Scientist: Which surface of the target does this nanobody cover? The target is peptide deformylase from Hyphomicrobiales.

Target sequence: MTIRRILKFPHPDLRARAEVVTVFDDGLQQLVADLLDTMRDAPGIGITAPHVGVLKRVVVIELADGQGVRSYINPAIEWASDVLVRNMEGSVSMPGMNDEVERPAAIRIRYQDVSGTAQTQEADGLLAVCLQHEIDQLDGIFWLYRLSRLKRDRLIKRFEKQQRIQIA

Starting nanobody: QVQLQESGGGLVQAGGSLRLSCAASGSLSRFFAMGWYRQAPGKEREQVAGILRSGSTFYADSVKGRFTISRDNDTVYLQMNSLKPEDTAVYYCAAADATGTYSVSDYDYWGQGTQVTVSS

Here is the predicted structure of the unmutated complex.
């Protein structure tokens, strides 16, 4: 069990594009395991390697849907519905901050499993929202940049205030 | 060649119901997603409902609870209940093929459309 340090907004690595994973070895499996432990400790329902300062295209998701832990290596959205849904989102890198983000209701993704085998998945509901959120993070799009400028600026001010109080 | 053909449109009073059908040449199993779109005069085309090959469905907020998308072997349906004048539009069936080129909201095949008119 290894808990890694989660980078906090506005750390520059949260805005960096993650690199494609090309080596599927025990190191990758250890990274996935560490991400899972770190996500559960935070807590969160999704995390990426960039959230812990590793700029690799690795996503871990665990929902309360009975399907267990999901790992996605090099995921990419192949297709998205025109139907949009709104969901409250937040990040392990900005604890205590949430707002509504609008996203496609359904997607199809292409990815690799931890052994490097090519996979596809169609998703809707919370899984689709989580996948889009985490793939954005792999592209250096932190979730609050999906909000209007007004909402984003208010959230940033609130988070900065929260961080100052905790230091005191 | 894949052809999509809608039927079931017409004139109905507010509060009424209509059932649209979309038949595809060949089997629906080749499509990973199908959907219904509508376009009212002077407005952009919008997707109102979709269904994945898995059977999962999703709906625009404006029609949730009133419209139900479903599929039978060769046909996809849109059951429209509690119709409102703002539902007046041309309704189009669309399908996405597993072999098609990916693009966000890019359906490979479209029907010609069927008119739905809801009078007050």
């Amino acid at each position: 069990m290894t808990i890694r340090r989660i980078l906090k907004f506005p750390h520059p690595d949260l805005r960096a594009r993650a690199e494609v994973v090309t080596v599927f070895d025990d190191g990758l499996q250890q990274l996935v395991a560490d991400l899972l432990d770190t996500m559960r400790d935070a807590p969160g329902i999704g995390i990426t390697a960039p959230h812990v300062g590793v700029l690799k295209r690795v996503v871990v998701i665990e929902l309360a849907d009975g399907q267990g832990v999901r790992s996605y290596i090099n995921p990419a959205i192949e297709w998205a519905s025109d139907v949009l849904v709104r969901n409250m989102e937040g990040s392990v890198s900005m604890p205590g901050m949430n707002d509504e983000v609008e996203r496609p209701a359904a997607i199809r993704i292409r990815y690799q499993d931890v052994s490097g085998t090519a996979q596809t998945q169609e998703a809707d509901g919370l899984l689709a929202v989580c996948l889009q959120h985490e793939i954005d993070q792999l592209d250096g799009i932190f979730w609050l940049y999906r909000l209007s400028r007004l909402k984003r600026d208010r959230l940033i001010k609130r988070f900065e205030k929260q961080q100052r109080i905790q230091i005191a | 060649q894949v052809q999509l053909q809608e039927s079931g449109g017409g004139l109905v009073q507010a509060g009424g119901s209509l059932r649209l059908s979309c038949a595809a040449s060949g089997s629906l199993s080749r499509f990973f997603a199908m959907g219904w779109y509508r376009q009212a005069p002077g407005k952009e085309r919008e997707q109102v409902a979709g269904i994945l090959r898995s059977g999962s469905t999703f709906y625009a907020d404006s029609v949730k609870g009133r419209f139900t998308i479903s599929r039978d072997n060769d046909t996809v349906y849109l059951q429209m209940n509690s119709l409102k004048p703002e539902d007046t539009a041309v309704y189009y069936c669309a399908a996405a093929d597993a072999t098609g080129t990916y693009s966000v909201s890019d359906y490979d095949y479209w029907g010609q459309g069927t008119q739905v008119t809801v009078s007050s």

Colleague: It covers strands bearing the target's Trp79, Ala106, Arg108 and Glu122, plus the loop from Ser81 to Val83. Every structure and binding outcome here is computed, not measured. Numbering runs sequentially along each chain, without an antibody scheme. Each candidate puts substitutions into the template, the best binder so far.

Scientist: Suppose A33V, L52F and D106W are introduced. What happens to binding?

Colleague: It probably weakens. In the template, binder Ala33 rests against target Trp79, and binder Leu52 against target Ala106. This candidate has no reliable pose. All three side chains grow, so crowding is plausible, but none can be singled out.

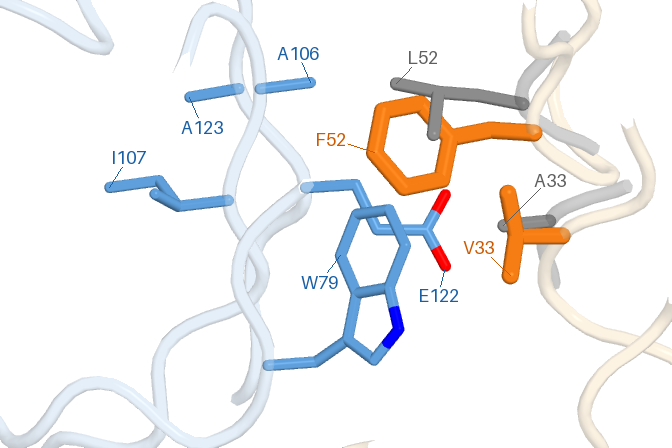
L52F and A33V near target Trp79 and Ala106, with old side chains gray, new ones orange and target residues blue. These views use one predicted model apiece and draw its polar contacts as dashes; the discussion ignores those that don't recur across predictions.

Scientist: Briefly, what is the expected effect of D106N?

Colleague: It is expected to enhance binding greatly, and becomes the template. In CDR3, Asp106 only grazes target Trp79. Asn106 hydrogen-bonds to that residue through its own backbone, and also to the target's Asp82 and Ala80 backbone. The neutral amide probably removes repulsion from Asp82 while supplying a hydrogen-bond donor.

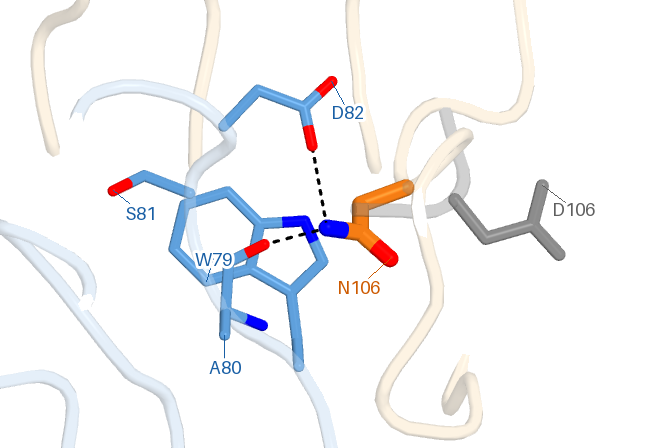
D106N beside target Trp79, Ala80 and Asp82.

Scientist: True or false: L52R boosts affinity.

Colleague: False; predicted affinity falls sharply. Leu52 in CDR2 nestles against target Trp79, Ala106 and Asp124, while the arginine candidate cannot be placed with confidence. A long, charged side chain probably fits this partly nonpolar spot poorly.

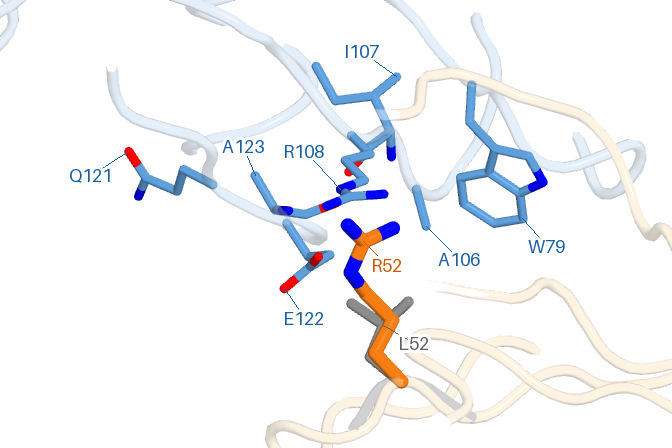
L52R laid onto the template's pose, near target Trp79, Ala106 and Arg108.

Scientist: True or false: with T99K and N106D, the binder no longer binds as well as the template.

Colleague: True, it is predicted to bind less well. Binder position 99 makes no lasting contact either way. Restoring Asp106 loses the hydrogen bonds to target Trp79, Ala80 and Asp82, consistent with the earlier single substitution.

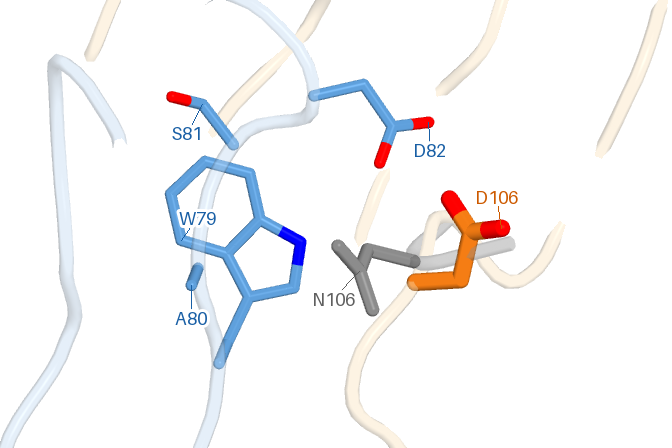
N106D beside target Trp79, Ala80 and Asp82.

Scientist: What's N106M likely to do to binding?

Colleague: Likely diminish it greatly. Methionine merely brushes target Trp79 and makes none of asparagine's hydrogen bonds. Being neutral is apparently insufficient here; the polar amide seems to matter.

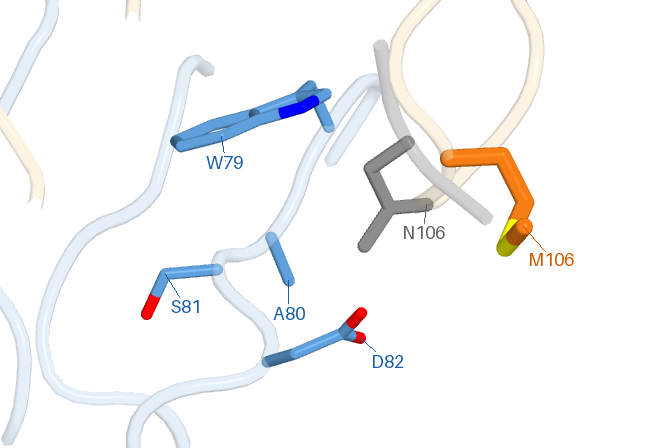
N106M beside target Trp79, Ala80 and Asp82.

Scientist: I only have budget for improvements. Does T99I with Y102F qualify?

Colleague: It doesn't; predicted binding drops steeply. In CDR3, position 99 still has no stable contact, and Tyr102's faint touch on target Glu78 disappears with phenylalanine. Such small contact changes don't explain so large a loss.

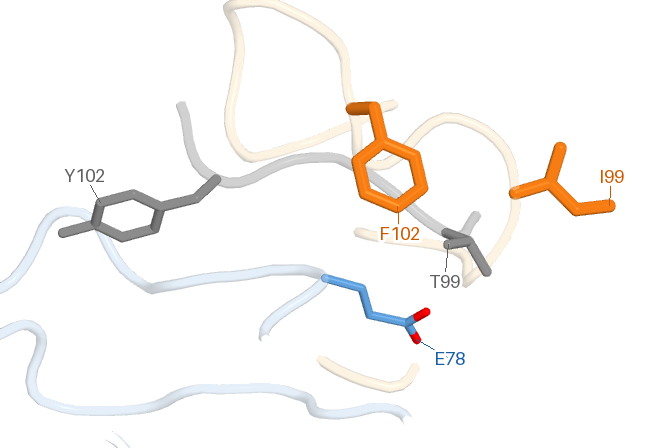
Y102F and T99I with target Glu78, the old binder laid onto the new pose.

Scientist: Suppose Y102R and Y107S go in. What happens?

Colleague: Binding likely improves, and both enter the template. Binder Arg102 hydrogen-bonds to the backbone of target Ile77, while binder Ser107 gives up most of tyrosine's contact with target Trp79. The new bond may outweigh the lost packing, but neither substitution is tested alone.

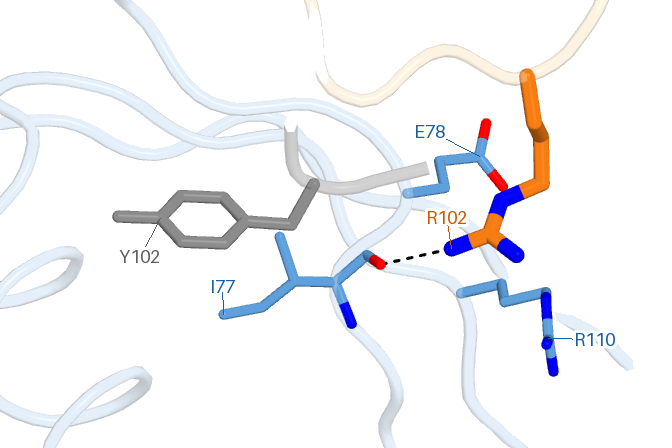
Y102R near target Ile77, Glu78 and Arg110, the old binder laid onto the new pose.

Scientist: In short, what should I expect from A98E with N106L?

Colleague: They are expected to diminish binding. Binder Glu98 gains a salt bridge to target Arg108, which alanine hardly reaches, but binder Leu106 loses asparagine's hydrogen bond and packing with target Trp79. That loss may dominate, given the other replacements of Asn106.

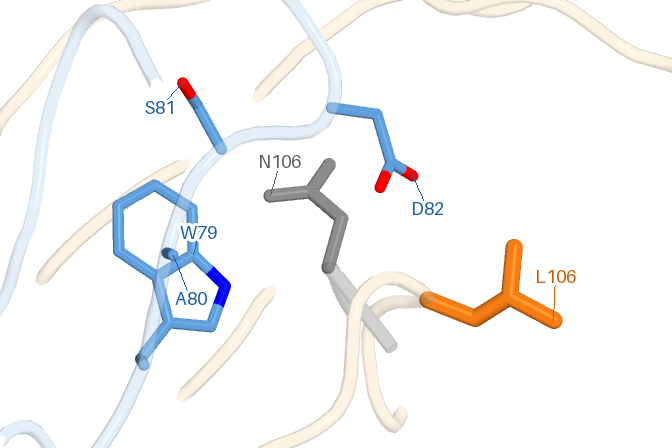
N106L beside target Trp79, Ala80 and Asp82.

Scientist: True or false: L52K, T57N and R102Y together raise affinity.

Colleague: False; modelled affinity goes far down, and no dependable pose emerges. In the template, Leu52 lies against target Ala106 and Asp124, binder Thr57 skims that aspartate, and binder Arg102 bonds to target Ile77. Lysine may repeat arginine's problem at position 52, though the three effects can't be separated.

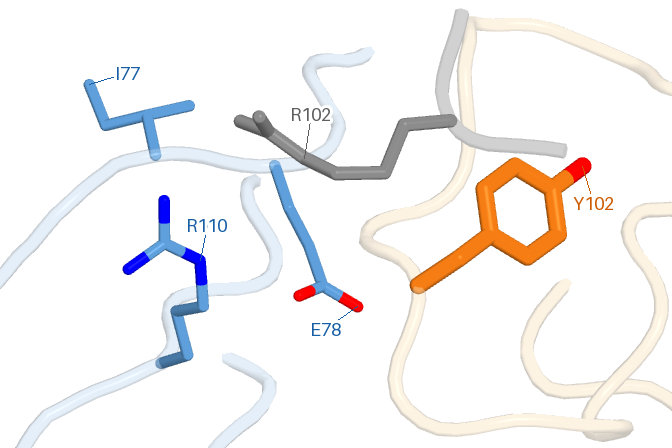
R102Y laid onto the template's pose, near target Ile77, Glu78 and Arg110.

Scientist: True or false: with Y59R, V104R and S107W, binding falls short of the template's.

Colleague: False; it is predicted to bind better, so all three carry forward. Binder Trp107 packs against target Trp79, which serine scarcely touches, and binder Asn106 regains its bond to the target's Ala80 backbone. Like their predecessors, binder Arg59 only grazes target Val83 and binder Arg104 has no stable partner. Restored aromatic packing is a plausible explanation, though it isn't isolated.

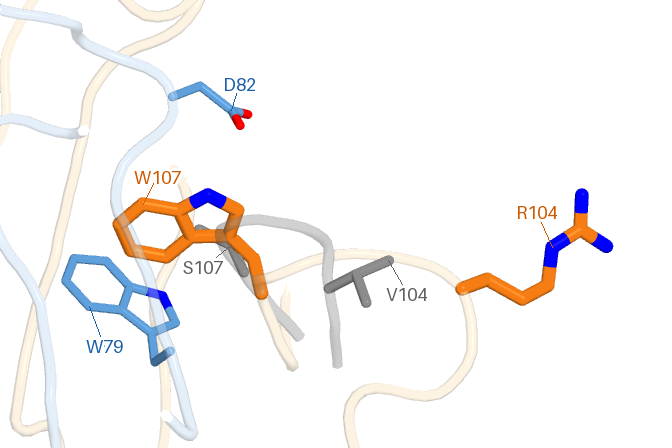
S107W and V104R with target Trp79 and Asp82.

Scientist: What's A33R likely to do?

Colleague: Likely weaken binding severely. Ala33 in CDR1 sits directly against target Trp79, and with arginine the binder has no trustworthy placement. There is probably room for little more than a methyl group.

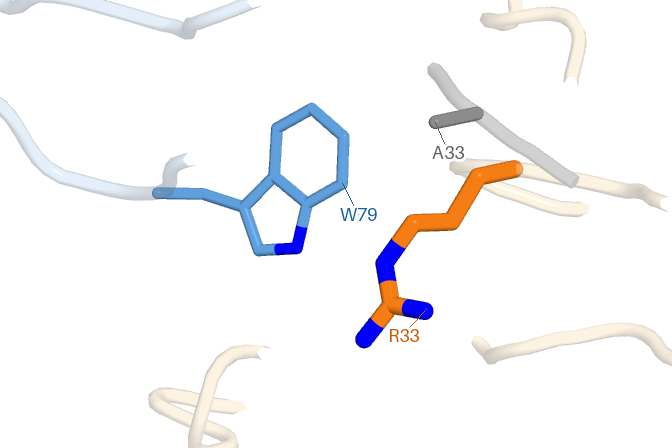
A33R beside target Trp79.

Scientist: Does F58L with N106G qualify for my budget?

Colleague: It doesn't; computed binding goes down. Binder Leu58 keeps phenylalanine's contacts with target Val83, Ala105 and Ala106 but loses Ser81. Binder Gly106 forfeits asparagine's hydrogen bonds and may loosen the loop. A new backbone bond from binder Ala98 to target Arg108 apparently can't compensate.

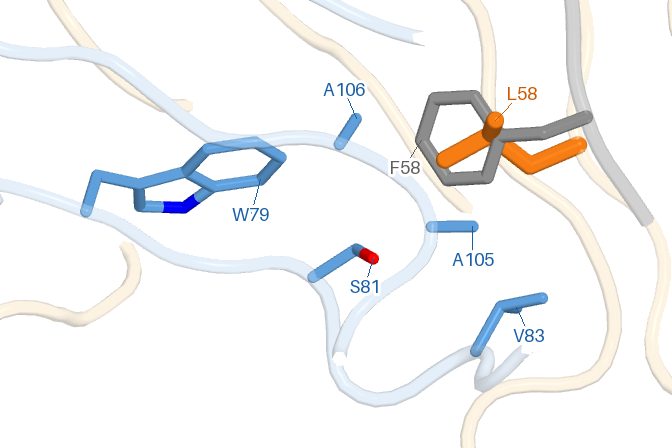
F58L among target Ser81, Val83, Ala105 and Ala106.

Scientist: Suppose R53H is introduced. What becomes of binding?

Colleague: It probably weakens a great deal. Arg53 in CDR2 forms a salt bridge with target Glu122, despite the positive target Arg108 nearby. Histidine, shorter and mostly neutral, holds no contact, and binder Leu52 also loses its packing with target Trp79. The bridge seems well worth any repulsion.

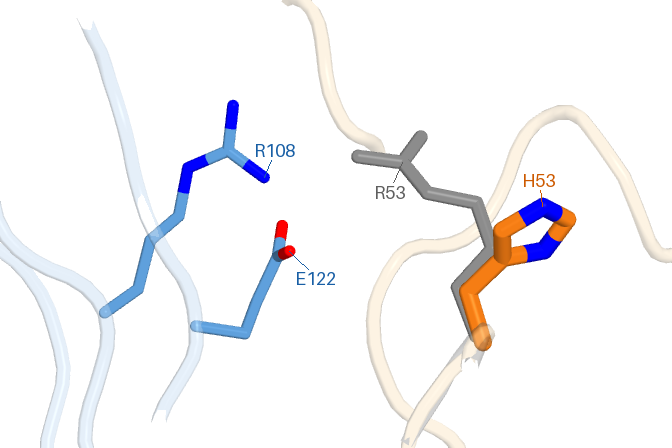
R53H near target Arg108 and Glu122.

Scientist: A short answer for my report: what is the expected effect of L52Y?

Colleague: It is expected to diminish binding greatly. Tyrosine keeps contact with target Trp79 and Ala106, trades Asp124 for Glu122, and hydrogen-bonds to the target backbone at Ile107 and Ala123. But the pose shifts, and binder Phe58 loses target Ala105. The bulky ring may gain its bonds at the expense of the overall fit.

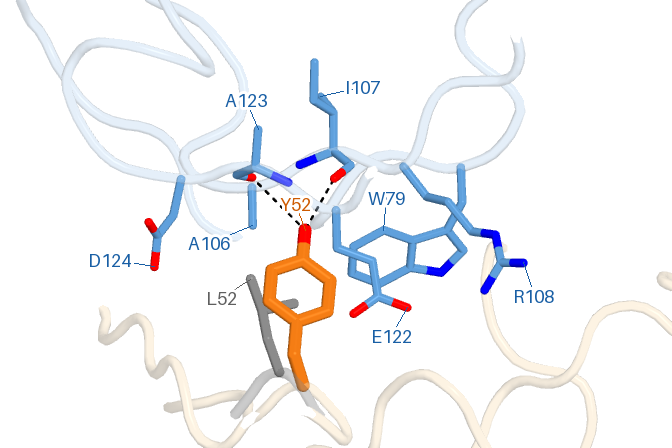
L52Y among target Trp79, Ala106, Ile107, Glu122 and Ala123.

Scientist: True or false: A33T, R59E and R102F boost affinity.

Colleague: False; predicted affinity plunges, with no credible pose. The template's Arg59 and Arg102 now touch the target only lightly, whereas its Ala33 abuts target Trp79. Crowding by threonine would fit the other candidates altered at position 33, but any of the three substitutions could contribute.

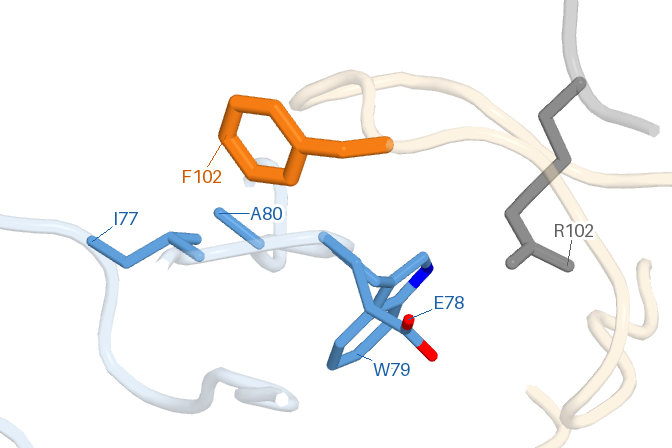
R102F laid onto the template's pose, near target Ile77, Glu78 and Trp79.

Scientist: True or false: with L52I, S56N and A98V, the binder no longer matches the template.

Colleague: False; it is predicted to bind about as well, and the template stays. Binder Ile52 keeps target Asp124 but exchanges Trp79 and Ala106 for Glu122. Binder Asn56 hydrogen-bonds to target Asp124, which serine just brushes, while binder Val98, like alanine, hardly reaches target Arg108. Gains and losses may cancel.

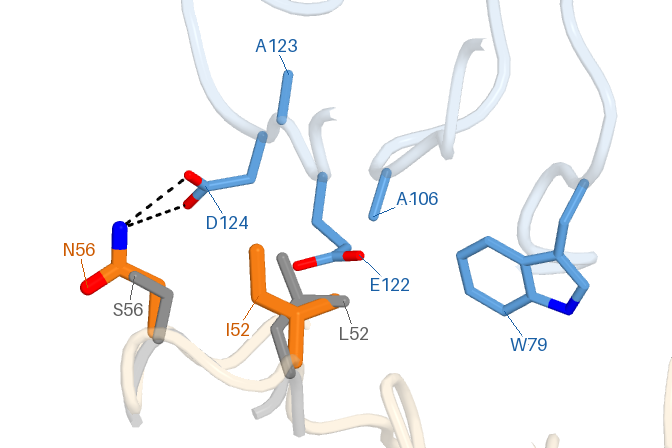
L52I and S56N near target Trp79, Ala106, Glu122 and Asp124.

Scientist: Which design comes out best overall?

Colleague: The one carrying Y59R, Y102R, V104R, D106N and Y107W relative to the start. It is predicted to bind far better than the original, with a confidently modelled interface.

Final nanobody: QVQLQESGGGLVQAGGSLRLSCAASGSLSRFFAMGWYRQAPGKEREQVAGILRSGSTFRADSVKGRFTISRDNDTVYLQMNSLKPEDTAVYYCAAADATGTRSRSNWDYWGQGTQVTVSS

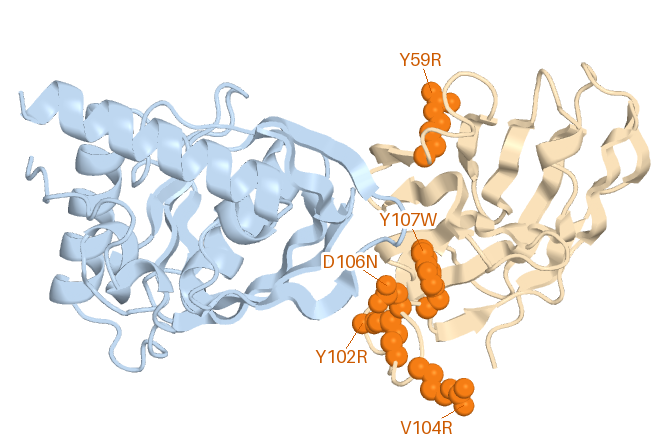
The final complex, target pale blue and binder pale orange, with side chains that differ from the start as orange spheres.

Scientist: So what does this target want from a binder?

Colleague: The predictions favor surrounding target Trp79 with the binder's aromatic Phe32 and Trp107, a small Ala33, and a medium aliphatic residue such as Leu52. They favor a neutral amide at binder position 106, bonding to the target's strand and Asp82, and arginine at binder position 53 for target Glu122. The binder's Phe58 covers the patch around target Val83, while its framework Tyr37 and Gln47, never varied, hydrogen-bond to that loop.

They disfavor enlarging binder Ala33, putting positive or aromatic side chains at position 52, and surrendering the polar contacts of Arg53 or Asn106. An added hydrogen bond or salt bridge appears to offer little when those core contacts are disturbed.